The target is the PolC-type DNA polymerase III from Bacteroidota.

Target sequence: MGNFAAIDFETATAYHPCSVGIVTVENGIIVDEFVTLIKPPNNTYSPFTIAVHGIRPDQTINAKSFLEVFPEIQKRLKNRIVVAHNESFDRNVLIKSMALYGLDYESLNINSRWECTVKIYRAKGIKPTKLSDCCREMKIDLNHHEALSDARACAKLFLKK

Starting binder: MSKKTKEKIMEKVEEMEEDELDQDELADAIREIIGAPPGIDLFVMVSDDDDEVGVYLEVEGSKEAIKELIENLKKQ

Co-folded model of the target and the binder:
């Protein structure tokens, strides 16, 4: 009930992340917050994503790759309920990024444990269900398009469901 | 891309914003609208600021699949 991890990825192009935020909740209390930049393959970005989240190639040129960050992701997600806003997006980013580096997604034991705050709030009759709209409705502070802030907002939305 | 195709895409984006579609359903609908052949990976991103909505479509695939997609788009 109160034990889960909330995750948000920001992507540079396609499924390739350039940032991840993970908020760990135990017994209904935020006990850890993790955020890092990630160097996408060849440090390649689309102009659209830069306009959305503000992360630029010069900020990630010396960042760790997804493979190098993965131990921090694994230890926070493994065997937990994983919460995301539009979870199929973040799930797809995770699965495809792991596959790119030959990492075993099934070993995380989370495939049946995803929860989507969009679907949860839609079921409550809340509309629209964009992250900013849900946060406004539930009076949660948001610095949208920043991975940690988005993950923290998602965690709070899940706690208030 | 034709005006009609753009209108169909925006109609589906509006359905997602009204919670009648989720992100996976939006991507599937757009794949059908643009006539994406097998072997195309489609990535759909929607940004929604207070005053405007942006929709970004990114496609990846073999040279042959991309050529087929372009031809399908020309027919629309």
């Amino acid at each position: 009930m109160g034990n889960f991890a909330a995750i948000d990825f920001e992507t540079a192009t396609a499924y390739h992340p350039c940032s991840v935020g993970i908020v760990t909740v135990e017994n209904g209390i935020i006990v850890d917050e993790f955020v890092t930049l990630i160097k996408p393959p060849n440090n390649t970005y689309s102009p659209f994503t830069i306009a959305v989240h503000g992360i630029r190639p010069d900020q990630t040129i010396n960042a760790k790759s997804f493979l190098e960050v993965f131990p921090e992701i694994q230890k926070r997600l493994k065997n937990r309920i994983v919460v995301a806003h539009n979870e199929s997006f973040d799930r797809n980013v995770l699965i495809k990024s792991m596959a790119l580096y030959g990492l075993d997604y099934e070993s995380l034991n989370i495939n049946s444990r995803w929860e989507c705050t969009v679907k949860i709030y839609r079921a409550k009759g809340i509309k629209p269900t964009k992250l900013s709209d849900c946060c406004r409705e539930m009076k949660i502070d948001l610095n949208h398009h920043e991975a940690l802030s988005d993950a923290r907002a998602c965690a709070k939305l899940f706690l208030k469901k | 891309m034709s005006k009609k195709t753009k209108e169909k895409i925006m109609e589906k984006v509006e359905e997602m914003e009204e919670d009648e579609l989720d992100q996976d359903e939006l991507a599937d609908a757009i794949r059908e609208i643009i006539g994406a052949p097998p072997g195309i990976d489609l990535f759909v991103m929607v940004s929604d600021d207070d005053d405007e909505v942006g929709v970004y479509l990114e496609v990846e695939g073999s040279k042959e699949a991309i050529k087929e997609l372009i031809e399908n788009l020309k027919k629309q």

All structures and binding effects here are computed rather than measured, and may be mistaken.

The first design changes the binder by Tyr56Phe and Glu60Asp, both in strand 2. Tyr56 rests against target Ser46 and Phe48, while Glu60 grazes target Ala14. The pair is flagged as probably indistinguishable from the start in predicted affinity. Phe56 keeps the same partners, suggesting that the hydroxyl adds little. The starting binder remains the parent sequence, which is replaced only when a design improves on it.

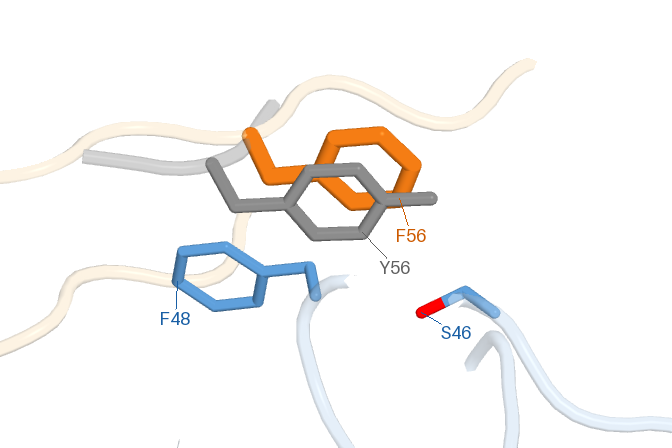
Tyr56Phe beside target Ser46 and Phe48, with the old side chain gray, the new one orange and target residues blue. Only one of the repeated predictions is pictured each time, with dashes for its possible hydrogen bonds; the discussion ignores those that don't recur across predictions.

Leu21Phe alters a loop residue with no lasting contact, and Asp24Lys replaces a helix 2 acid bridged to target Arg91. Should the binder carry both, its affinity is expected to fall. The variant cannot be placed reliably, so repulsion between Lys24 and the target arginine is only a plausible explanation.

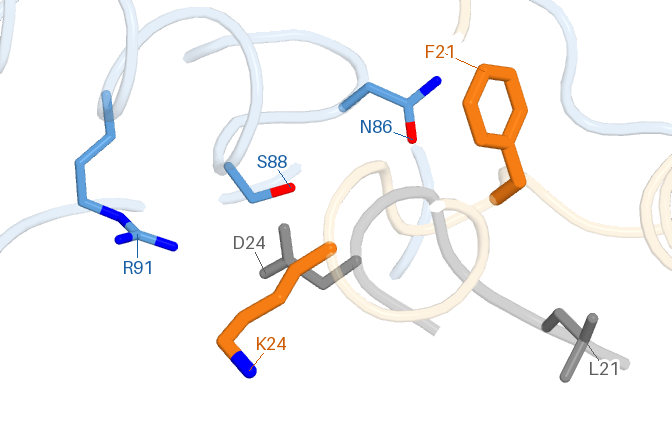
Asp24Lys and Leu21Phe laid onto the parent's pose, near target Asn86, Ser88 and Arg91.

Next come Met16Tyr in helix 1 and Glu58Asn in strand 2. Met16 has no regular partner, while Glu58 hydrogen-bonds to target Thr13 and the Ala14 backbone. Relative to the parent sequence, the pair strengthens the modelled association and is kept. Tyr16 brushes target Asn86, Ser88 and Phe89, and Asn58 retains the Thr13 bond. The gain may be indirect, since binder Glu18 now pairs with target Arg122 and binder Gln23 meets target Asn92.

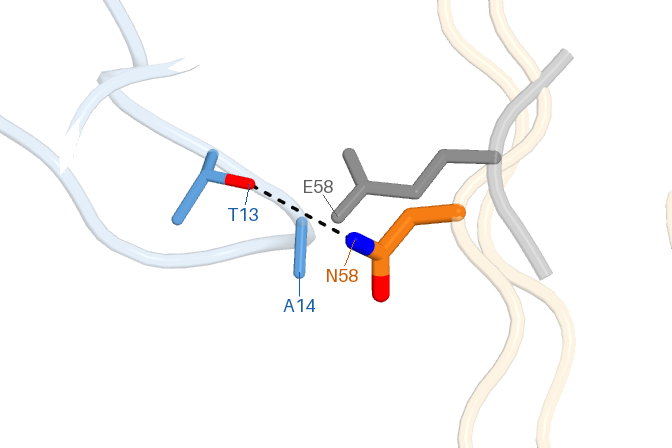
Glu58Asn beside target Thr13 and Ala14.

Tyr16Phe and Glu60Lys alter residues that only skim the target, the first at Asn86, Ser88 and Phe89, the second at Ala14. By the model's reckoning, this design binds about as well as the parent sequence, which stays. Phe16 remains marginal, Lys60 finds no partner, and binder Asn58 loses its bond to target Thr13 at no evident cost.

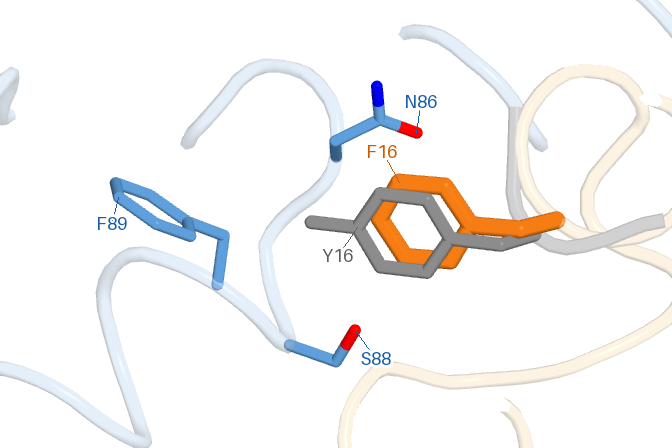
Tyr16Phe near target Asn86, Ser88 and Phe89.

Gln23Trp is paired with Tyr56Leu. Gln23, in helix 2, lies against target Ser88, Phe89 and Asn92, and Tyr56 against target Ser46 and Phe48. The prediction flags this design as probably tighter, and both changes carry forward. Trp23 keeps the same neighbours and the backbone hydrogen bond to Ser88, perhaps covering the patch more fully. Leu56 retains Phe48. Binder Glu17 and Asp22 also gain salt bridges to target Lys130 and Lys119, so the cause is not isolated.

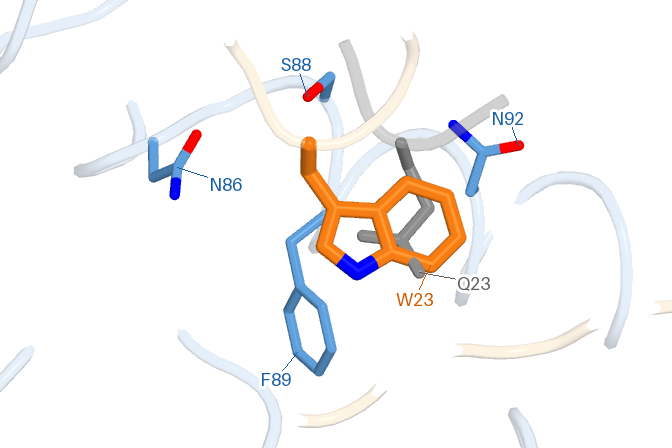
Gln23Trp among target Asn86, Ser88, Phe89 and Asn92.

Asp19Trp replaces a loop residue hydrogen-bonded to target Arg122 and Thr129, and Val55Glu a strand 2 residue grazing target Phe48. With both, the binder's affinity is predicted to drop. Trp19 spreads over target His85, Asn86, Val118 and Pro128 through Lys130, but the two new salt bridges and Trp23's backbone bond disappear. Broader contact may not repay those losses, or the strand may tolerate Glu55 poorly.

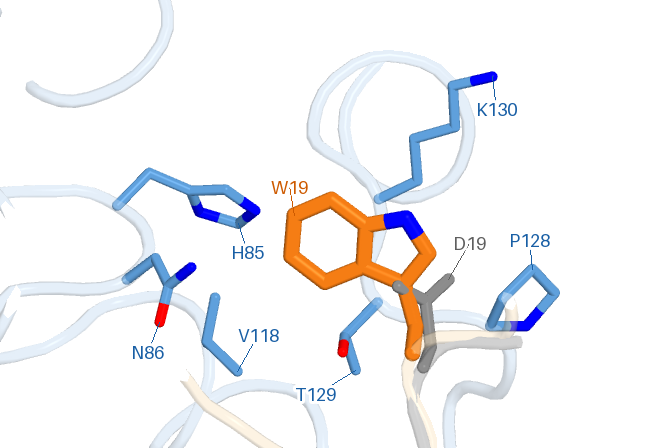
Asp19Trp, with the old binder laid onto the new pose, beside target His85, Asn86, Val118, Pro128, Thr129 and Lys130.

The next design combines Ala27Arg in helix 2 with Met45Asn in strand 1. Ala27 makes no persistent contact, while Met45 leans on target Phe48 and Thr49. Compared with the parent sequence, the computed association is stronger, and both changes are adopted. Asn45 keeps Phe48 and hydrogen-bonds to target Thr11 and the Ala14 backbone, while Arg27 just reaches target Asn92. A short amide plausibly satisfies polar groups that methionine cannot.

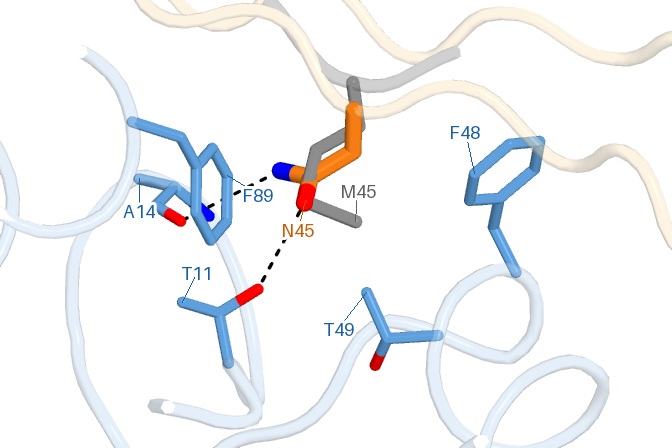
Met45Asn with target Thr11, Ala14, Phe48, Thr49 and Phe89.

Glu17Trp replaces the helix 1 partner of target Lys130, and Leu56Ser shrinks a neighbour of target Phe48. The model rates this design about level with the parent sequence, so neither change is kept. Trp17 bonds to Lys130 through its backbone and Ser56 still touches Phe48, suggesting that neither position needs one particular side chain.

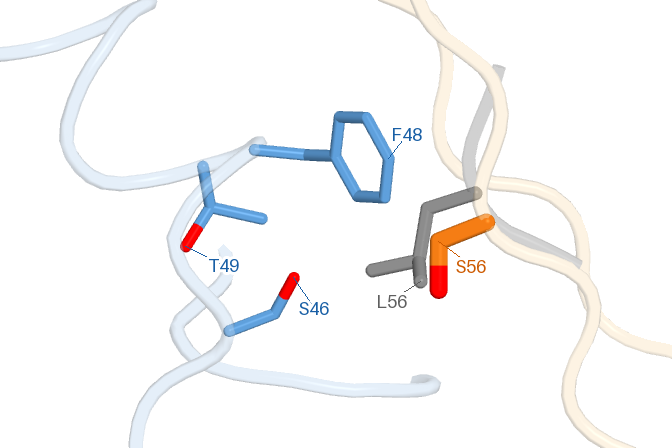
Leu56Ser near target Ser46, Phe48 and Thr49.

Asp41Ala and Phe43Tyr both lie in strand 1. Asp41 pairs with target Lys96, and Phe43 nestles among target Ala14, Tyr15, Phe89 and Val93. This design is flagged as probably looser in the model. The salt bridge vanishes, Tyr43 loses Phe89 and Val93, and binder Asn45 loses its hydrogen bonds. Either the missing charge or a hydroxyl in a nonpolar site could be responsible.

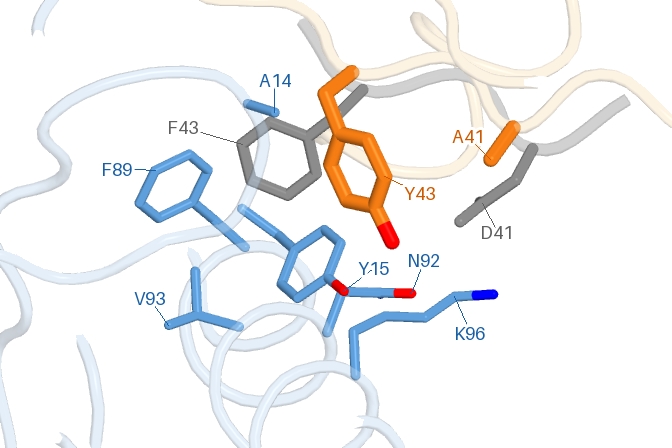
Phe43Tyr and Asp41Ala with target Ala14, Tyr15, Phe89, Asn92, Val93 and Lys96.

Trp23Glu replaces the ring over target Ser88, Phe89 and Asn92, while Gly54Phe enlarges a strand 2 residue at the fringe of target Phe48. Should the binder carry these, its predicted affinity falls steeply. Phe54 does engage Phe48, but Glu23 loses Asn92, and binder Asp22 parts from target Lys119. Loss of the ring and crowding by Phe54 are both possible causes.

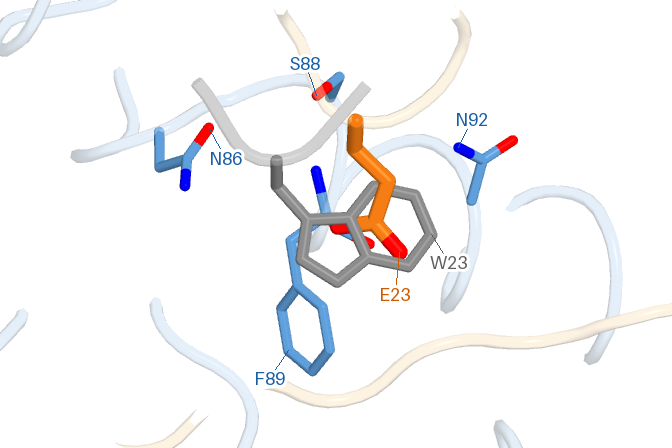
Trp23Glu beside target Asn86, Ser88, Phe89 and Asn92.

Lys12Glu and Glu17Val sit in helix 1, where Lys12 has no stable partner and Glu17 bridges to target Lys130. Relative to the parent sequence, they strengthen the predicted association and are carried forward. Neither new residue holds the target, so direct contacts do not explain this. Binder Glu20, however, gains salt bridges to target Arg122 and Lys127, hinting that the acidic loop settles more favorably.

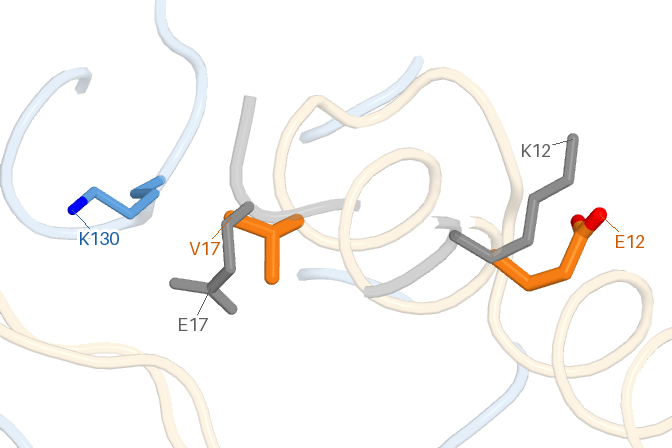
Glu17Val and Lys12Glu with target Lys130.

Asp19Tyr comes with Trp23Asn. Asp19 now contacts target Val118 and Thr129, and Trp23 still covers target Ser88, Phe89 and Asn92. By the model's reckoning, this is a far weaker binder. Both new residues make backbone hydrogen bonds, yet Tyr19 gives up Val118 and Thr129, Asn23 misses Asn92, and binder Glu20 releases target Arg122. Backbone bonds apparently cannot replace these side-chain contacts.

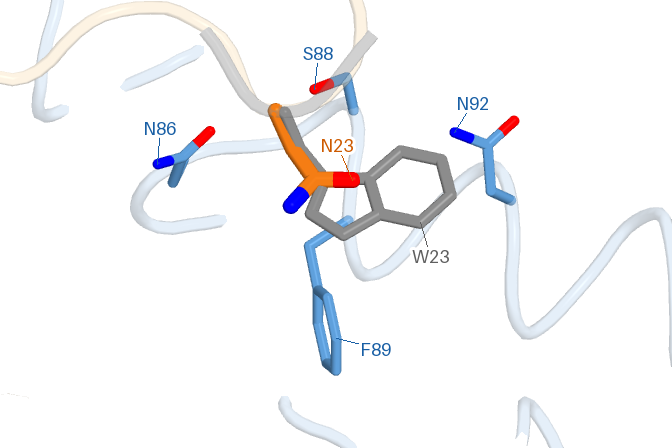
Trp23Asn beside target Asn86, Ser88, Phe89 and Asn92.

Trp23Gln restores the original residue over that same patch, and Ser47Lys lengthens a strand 1 neighbour of target Phe48. The prediction flags the pair as probably much looser than the parent sequence. Lys47 adds target Val52, but Gln23 loses target Asn92 and the backbone bond to Ser88. This again points to the ring, although the lysine may share the blame.

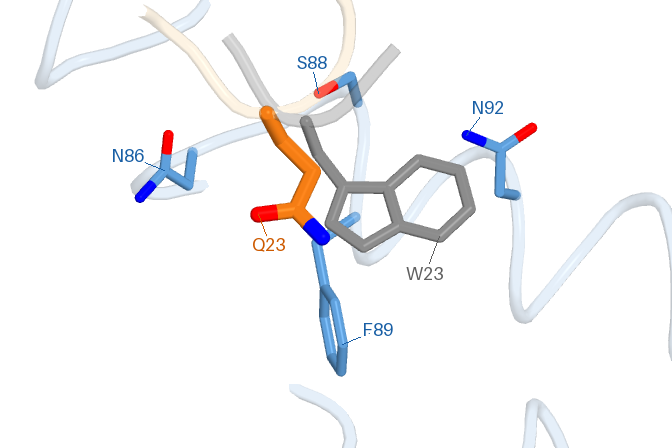
Trp23Gln beside target Asn86, Ser88, Phe89 and Asn92.

Phe43Ile and Val44Lys are adjacent in strand 1. Phe43 touches target Ala14, Tyr15, Phe89, Val93 and Lys96, while Val44 skims Phe89. If the binder takes both, its affinity is expected to fall sharply. Ile43 loses Phe89 and Val93, Lys44 presses against Phe89, and the binder shifts, bringing its Asp24 near the like-charged target Glu87. The changes may together unseat a hydrophobic anchor.

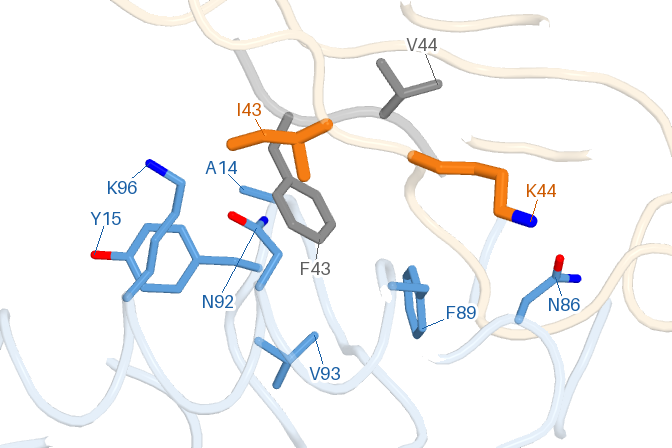
Phe43Ile and Val44Lys with target Ala14, Tyr15, Asn86, Phe89, Asn92, Val93 and Lys96.

Trp23Tyr exchanges the ring on target Ser88, Phe89 and Asn92, and Asn58Val removes an amide bonded to the target Ala14 backbone. The modelled association is essentially unaltered, and the parent sequence stands. Tyr23 reproduces tryptophan's contacts, suggesting that another large aromatic can serve. Val58 still touches Ala14, without the hydrogen bond.

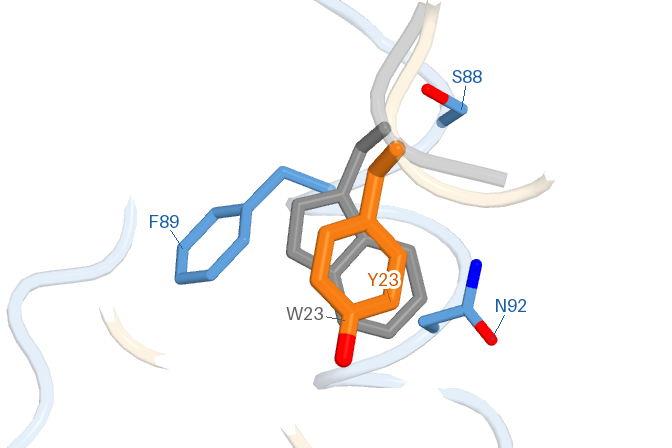
Trp23Tyr against target Ser88, Phe89 and Asn92.

Asp19Gly removes the side chain meeting target Val118 and Thr129, and Trp23Glu the ring on target Ser88, Phe89 and Asn92. The model judges this design a much weaker binder than the parent sequence. Gly19 makes only a backbone bond to target Arg122, Glu23 misses Asn92, and binder Phe43 loses target Phe89 and Val93. The two binder rings may support each other around Phe89.

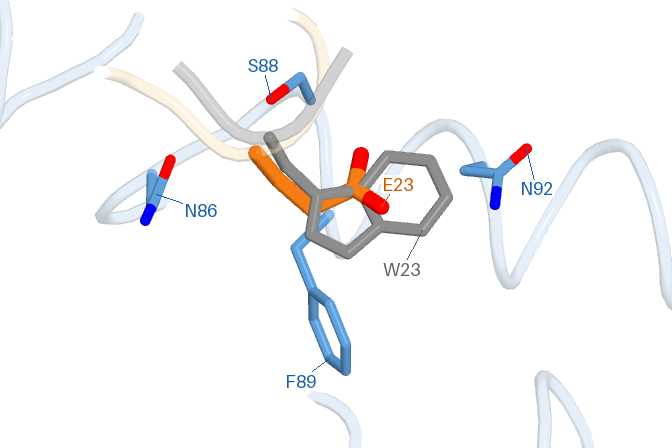
Trp23Glu among target Asn86, Ser88, Phe89 and Asn92.

The best design overall, predicted to bind far better than the start, carries Lys12Glu, Met16Tyr, Glu17Val, Gln23Trp, Ala27Arg, Met45Asn, Tyr56Leu and Glu58Asn.

Final binder: MSKKTKEKIMEEVEEYVEDELDWDELRDAIREIIGAPPGIDLFVNVSDDDDEVGVLLNVEGSKEAIKELIENLKKQ

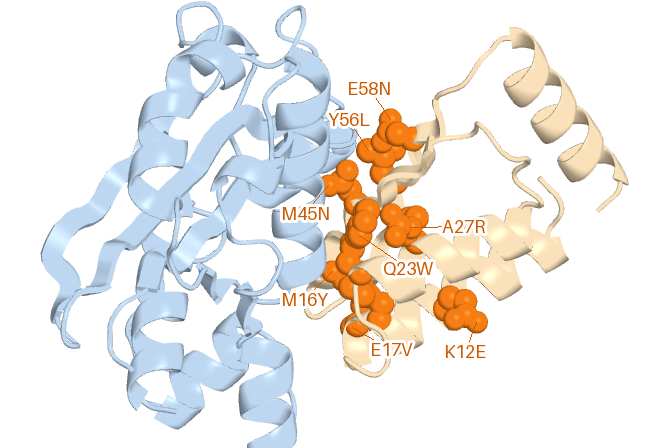
The final complex, with the target pale blue, the binder pale orange and side chains that differ from the start as orange spheres.

Because the changes come in pairs, preferences at single positions are inferences. The predictions favor two aromatic binder residues around target Phe89: tryptophan or tyrosine at 23, reaching target Asn92, and phenylalanine at 43, reaching target Val93. Nearby, they favor a small amide at 45 that bonds to target Thr11 and Ala14. Acids meet the surrounding positive charges, with binder Glu20 pairing with target Arg122 and Lys127, and binder Asp22, Asp24, Asp41 and Asp48 with target Lys119, Arg91, Lys96 and Lys130, respectively. Binder positions 56, 58 and 60 appear tolerant.

The predictions disfavor designs that put a nonaromatic polar residue at 23, use tyrosine or isoleucine at 43, or give up the acids at 19, 24 or 41. New charges at strand positions 44, 47 and 55, and bulk at 54, also deserve caution, since each appears only in a design predicted to bind more weakly.